# A helical minibinder on a Capnocytophaga prolyl isomerase

The starting design was a 63-residue helical minibinder lying against the strands and adjoining loops of a peptidyl-prolyl cis-trans isomerase from Capnocytophaga canimorsus.

Target sequence: MNTYVDSEHGFKYHYIRQNPEATYTAKFGDIVTYTYGITNLEGKTIYEITPTPLVYYVDKEELFYGLRTALKILKENETARFFFPSEIAFGYHGDKNKIGSNQPIIVEVTVLKIEKEEKSTSENQQ

Starting binder: DARLRAILKRYGLSPEPLARVLAAVRRVDPNTAEGRRRLEIRREVAEIFGITEAYEEARRALR

This is the structural model for those sequences.
Amino acid sequence: MNTYVDSEHGFKYHYIRQNPEATYTAKFGDIVTYTYGITNLEGKTIYEITPTPLVYYVDKEELFYGLRTALKILKENETARFFFPSEIAFGYHGDKNKIGSNQPIIVEVTVLKIEKEEKSTSENQQ
Amino acid sequence: DARLRAILKRYGLSPEPLARVLAAVRRVDPNTAEGRRRLEIRREVAEIFGITEAYEEARRALR
Repeated sequence: MNTYVDSEHGFKYHYIRQNPEATYTAKFGDIVTYTYGITNLEGKTIYEITPTPLVYYVDKEELFYGLRTALKILKENETARFFFPSEIAFGYHGDKNKIGSNQPIIVEVTVLKIEKEEKSTSENQQ
Repeated sequence: DARLRAILKRYGLSPEPLARVLAAVRRVDPNTAEGRRRLEIRREVAEIFGITEAYEEARRALR
């Protein structure tokens, strides 16, 4: 039996791999290196896990709400499976490809690295 | 169950379609990595939606 976390954003998730040594989660402007894959509720693959890691500049780029949130939940070297209702994923319009209207999805996310946003030299010397 | 109904509504699901999907477990090959992952995910869905007993019963009835 997995321990499912109820997020305040209306979805459930559980960790596949936790990193007890990590304490930092990404903030606005940080750079997250990650991979993800998507299945339907039957576990059938819709999108394979990305073979090359992706880079997300937190809240400086568009991602569907669930994934954007997931990347701020996971710490470095953590993997979790997120169960998104459609309104947290691609909603009524779907993704205009393999995910149709009002489809819940399951997204397995791994965060490989979190890099803090680089600050100006004057700010760093305070 | 009001909890189950609320969860199903949040995910936009009806209990009968979901039960049919999970009960179709025999369409998955448990001897492959893909099949094992699909079975794992179906168990997780059953746990989230509170239908674990029905799912496990359907699993046992297959063999």

Helix 3 made most of the interface, running from the target's L41–K44 loop to a strand surface bearing Y4, H14, R81 and F83. From helix 1, binder Y11 hydrogen-bonded to the backbone of target K12 and F83.

All structures and binding outcomes here are predictions, with no experimental measurements behind them. Each mutant was made from, and compared with, the best design so far, called the template.

## Helix 3 beside the target loop

With R38S/I41F, binding was predicted to be far poorer. Binder R38 had rested against target G43 and K44, and I41 against target G43 and R81, but the mutant could not be placed reliably. The phenyl ring may have been too bulky, though neither mutation could be blamed separately.

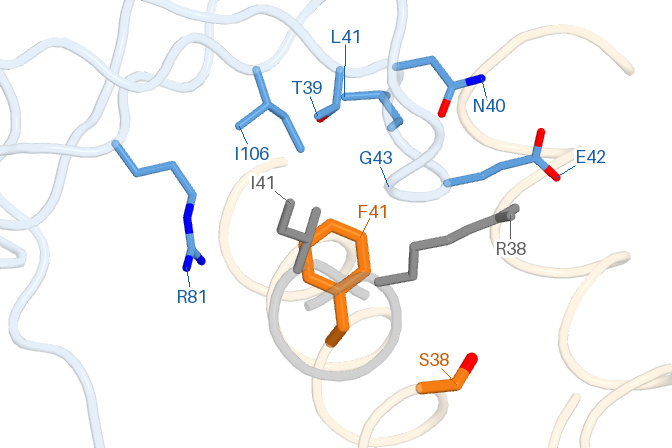
R38S/I41F near target G43, R81 and I106, with old side chains gray, new ones orange and target residues blue. Here and below, any dashes link polar atoms that lie close in one sampled model; the discussion ignores those that don't recur across predictions.

The sequence containing I41L bound more loosely in the prediction. Leucine kept the contacts with target G43 and R81 and added T39 and I106, so lost contact was not the explanation. Isoleucine's beta-branched shape may simply have fitted better.

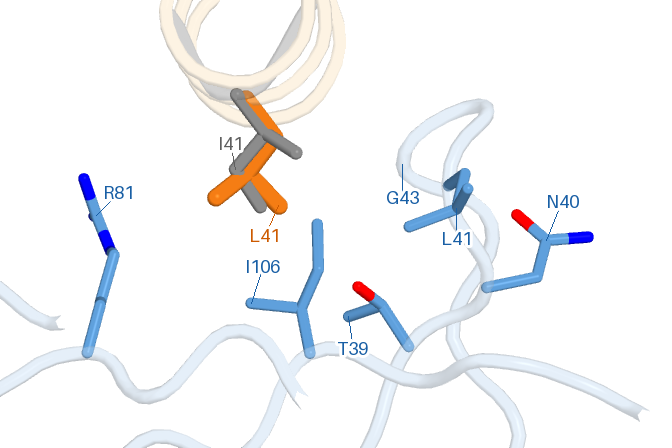
I41L among target T39, G43, R81 and I106.

## The flanking helices

For predicted binding, I51L was beneficial, and this mutant became the template. Neither side chain at this helix 4 position made lasting contact with the target, so the effect was presumably indirect, perhaps through the binder's own packing.

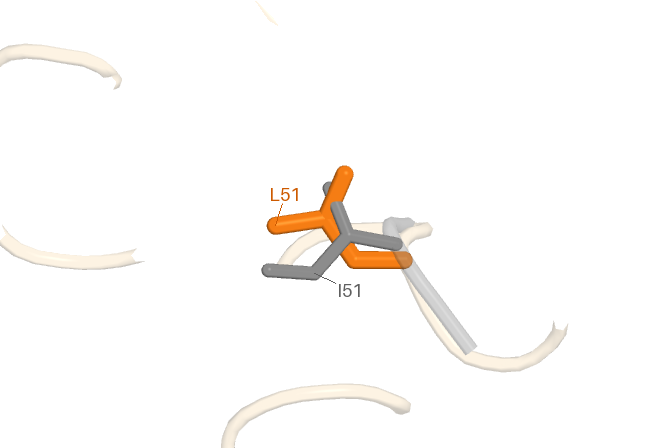
I51L, with no target residue close enough to be drawn.

With R10K in helix 1, binding was expected to be poorer. Arginine had lain against target G10, whereas lysine only grazed G10, P85 and E87. Since the charge was preserved, arginine's reach or flat guanidinium group may have mattered.

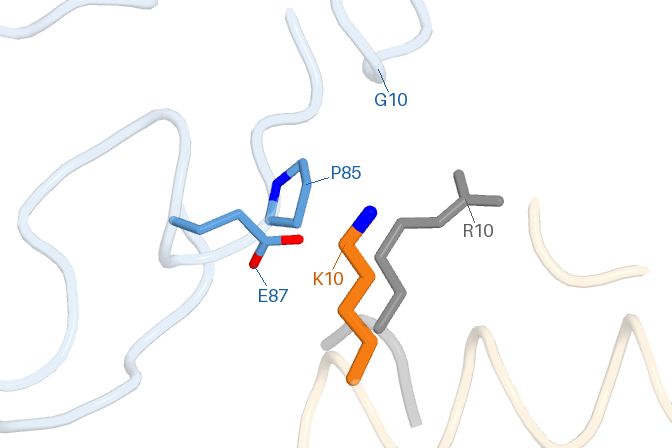
R10K near target G10, P85 and E87, with the old binder laid onto the new pose.

## Along helix 3

The R38Y/I41E mutant was modelled as binding more loosely. Binder Y38 left target G43 and K44 for a backbone hydrogen bond with E42, while binder E41 gave up isoleucine's contacts with target T39, G43 and R81. The whole binder shifted, gaining contacts at target L41 and P104 but breaking the hydrogen bonds from its own Y11. A carboxylate in a site that had held a hydrocarbon was a plausible cause, although the tyrosine could have contributed.

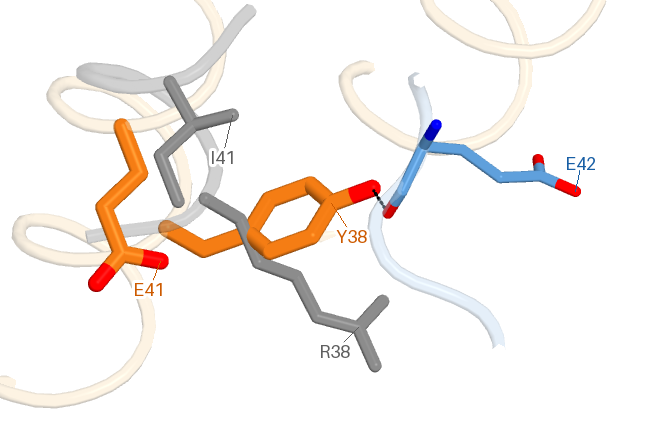
R38Y/I41E near target E42, with the old binder laid onto the new pose.

As far as computed binding went, E47A was detrimental. Alanine still touched target Y4 but could not accept the hydrogen bond that glutamate had, suggesting that this polar contact was useful.

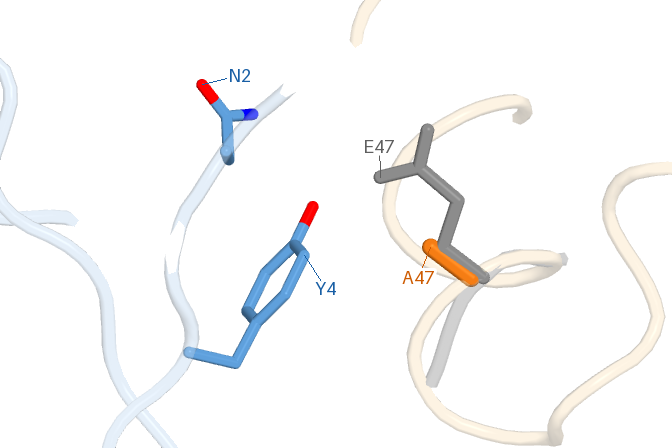
E47A beside target N2 and Y4.

## Helices 1 and 2 and their connecting loop

With L13F, predicted binding was poorer. Both side chains reached from the binder's loop to target L41, so the contacts did not explain the decline.

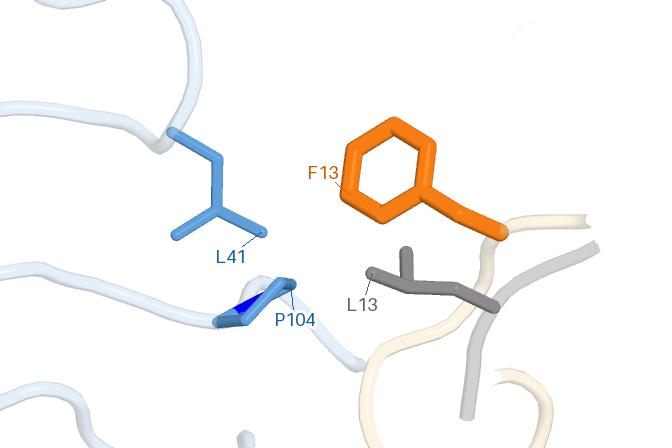
L13F beside target L41 and P104.

The sequence containing I7L/P17E was predicted to bind more tightly, and both mutations joined I51L in the template. Binder L7 brushed target K12, where isoleucine had made no steady contact, and position 17 stayed off the interface. Target L41 exchanged binder V45 for V21 as a partner. Replacing a proline may have settled helix 2, but the two contributions were not separated.

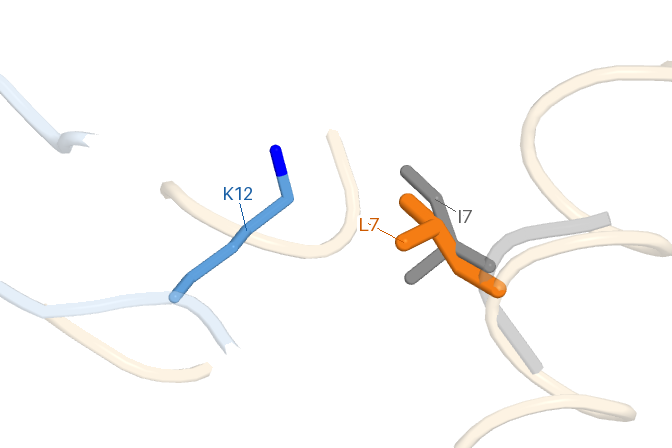
I7L beside target K12.

## Helix 3 across the strands and loop

For modelled binding, V21N/I48W was strongly detrimental. In helix 2, N21 kept valine's contact with target E42 but lost L41. Binder W48 retained target K12 and F83 but lost Y4, as did binder E44. Either a polar group beside a leucine or an oversized ring on the strands could have been responsible.

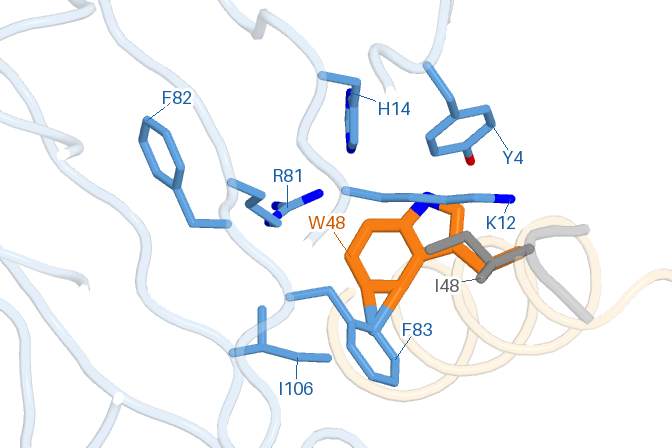
I48W among target Y4, K12, H14 and F83.

With R42M/I48S, binding was expected to be much poorer. Binder R42 had hydrogen-bonded to the backbone of target E42, and I48 had nestled among target Y4, K12 and F83. No dependable binding arrangement emerged for the mutant, and this pair alone could not show which loss mattered.

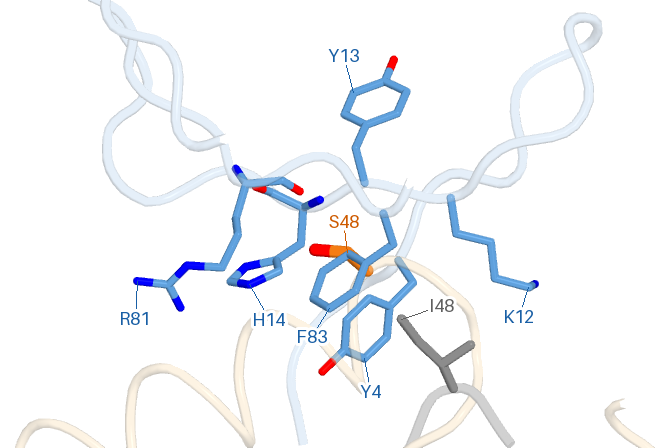
I48S near target Y4, K12 and F83, with the mutant laid onto the earlier design's pose.

The sequence containing only I48D was predicted to bind far more loosely. It too lacked a reliable placement. Aspartate presumably put a poorly solvated charge where isoleucine had covered the rings of target Y4 and F83. Together with the tryptophan and serine mutants, this argued for a medium-sized hydrophobic side chain.

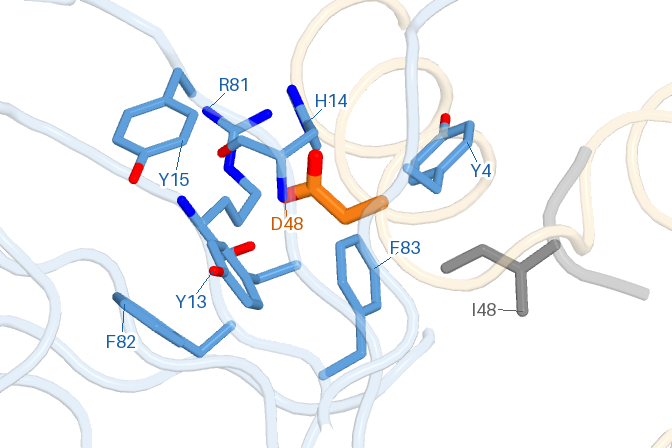
I48D near target Y4, H14 and F83, with the mutant laid onto the earlier design's pose.

As for predicted binding, R37L/E44D was highly detrimental. Binder L37 lost arginine's hydrogen bonds to target G43 and T45 and only skimmed T39 and R81. Binder D44 preserved the salt bridge to target R81 and hydrogen bonds to N2 and H14, adding one to Y4, but no longer packed against R81. Binder Y11 also lost its bond to target K12. The shorter acid may have pulled the binder out of position, though it was not tested alone.

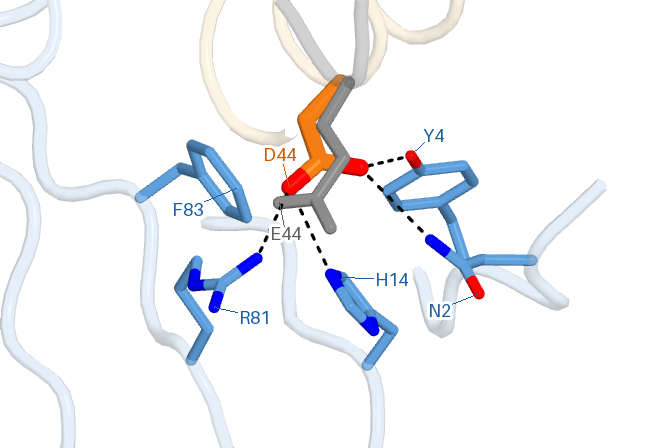
E44D among target N2, Y4, H14, R81 and F83.

With E47R, computed binding was far poorer. Arginine stayed against target Y4 but lost the hydrogen bond to it and the contact with M1, while binder Y11 again let go of target K12. Like the alanine mutant, this suggested a preference for a hydrogen-bond acceptor here.

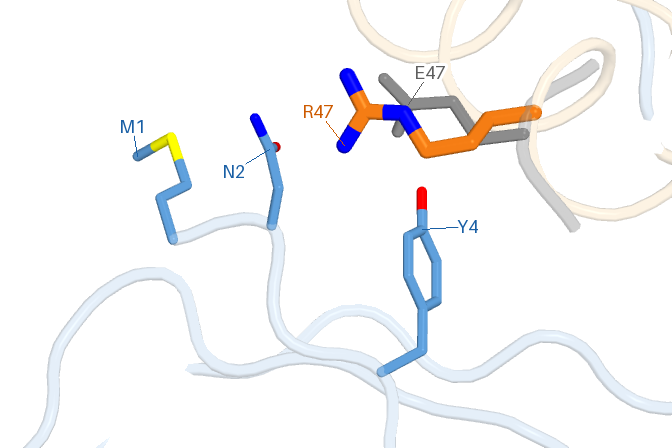
E47R beside target M1, N2 and Y4.

The sequence containing R42M alone was predicted to bind far more tightly, and it became the template. Methionine still lay against target E42, while binder R38 took over the backbone hydrogen bond and formed a salt bridge with that glutamate. Relieving competition between neighbouring arginines may have outweighed the costs: R38 approached the like-charged target K44, and binder R37 lost its bonds to target G43 and T45. In hindsight, I48S was the likely liability in R42M/I48S.

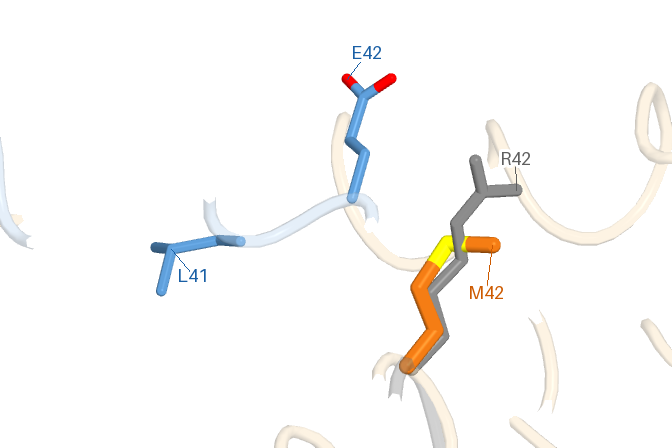
R42M beside target L41 and E42.

## The edge formed by helices 1 and 2

For expected binding, R10Q/L13F was detrimental. Binder Q10 traded arginine's packing against target P85 for a hydrogen bond to the G10 backbone, and binder F13 reached target P104 as well as L41. These added contacts offered no clear reason for the decline.

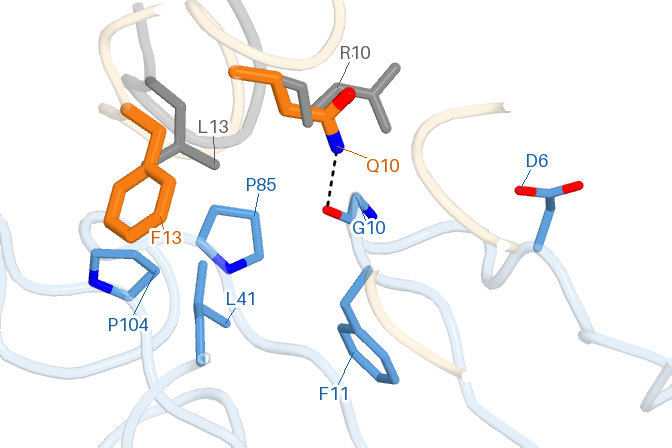
R10Q/L13F near target G10, L41, P85 and P104.

With L13F alone on this template, binding was predicted to be far poorer. The ring again touched target L41 and P104, while binder V21 lost target E42. Phenylalanine had now fared badly on different templates, suggesting that leucine's smaller shape fitted better. R10Q had apparently softened the penalty.

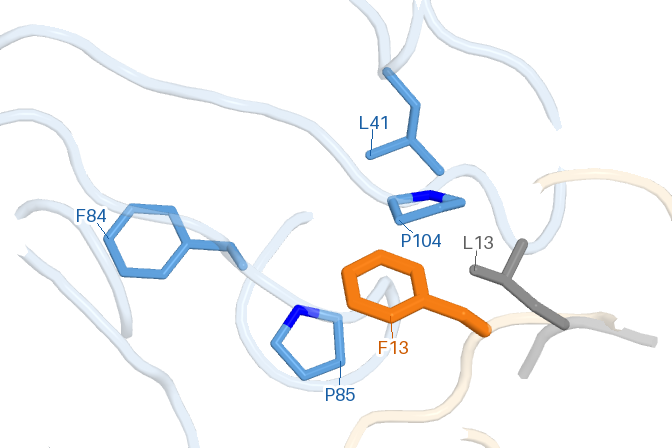
L13F among target L41, F84, P85 and P104.

The L7N/A24D mutant was modelled as binding much more loosely. Binder N7, like leucine, only brushed target K12, but D24 put a negative charge beside target E42, where alanine had packed. Binder R38 lost its salt bridge to that glutamate, and binder E44 lost its bond to target N2 and its packing against Y4. Repulsion was a plausible cause, although asparagine could also have unsettled helix 1.

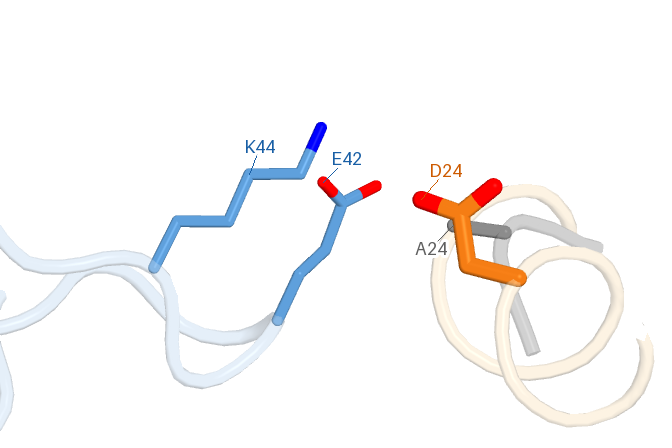
A24D beside target E42 and K44.

## The whole interface

The best design carried I7L/P17E/R42M/I51L. It was predicted to bind far better than the start, with a confidently modelled interface.

Final binder: DARLRALLKRYGLSPEELARVLAAVRRVDPNTAEGRRRLEIMREVAEIFGLTEAYEEARRALR

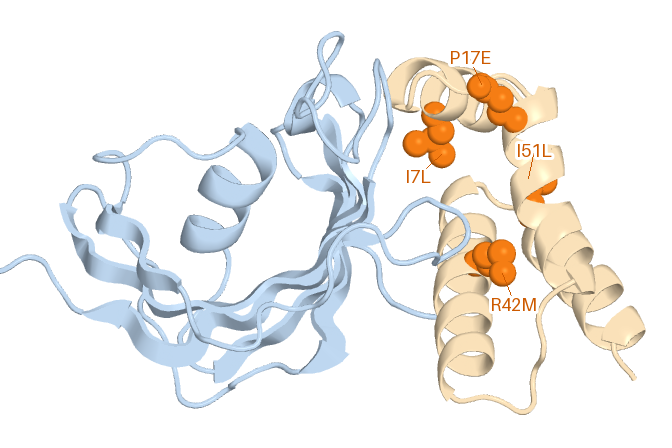
The final complex, with the target pale blue, the binder pale orange and side chains that differ from the start as orange spheres.

On the target's strands, the predictions favored binder isoleucines at 41 and 48, the latter covering target Y4 and F83. Around them, they favored binder E44 facing target H14 and R81, binder E47 hydrogen-bonding to target Y4, and binder Y11 bonding to the backbone of target K12 and F83. Along the target's loops, the preferred binder residues were arginine at 10, leucine at 13 against target L41, and methionine at 42, with R38 pairing with target E42.

The predictions disfavored an aromatic ring at binder position 13, alanine or a positive charge at 47, and an acid at 48. Less directly, the double mutants warned against bulky or polar residues at 41 and 48, a shorter acid at 44, and a negative charge facing target E42.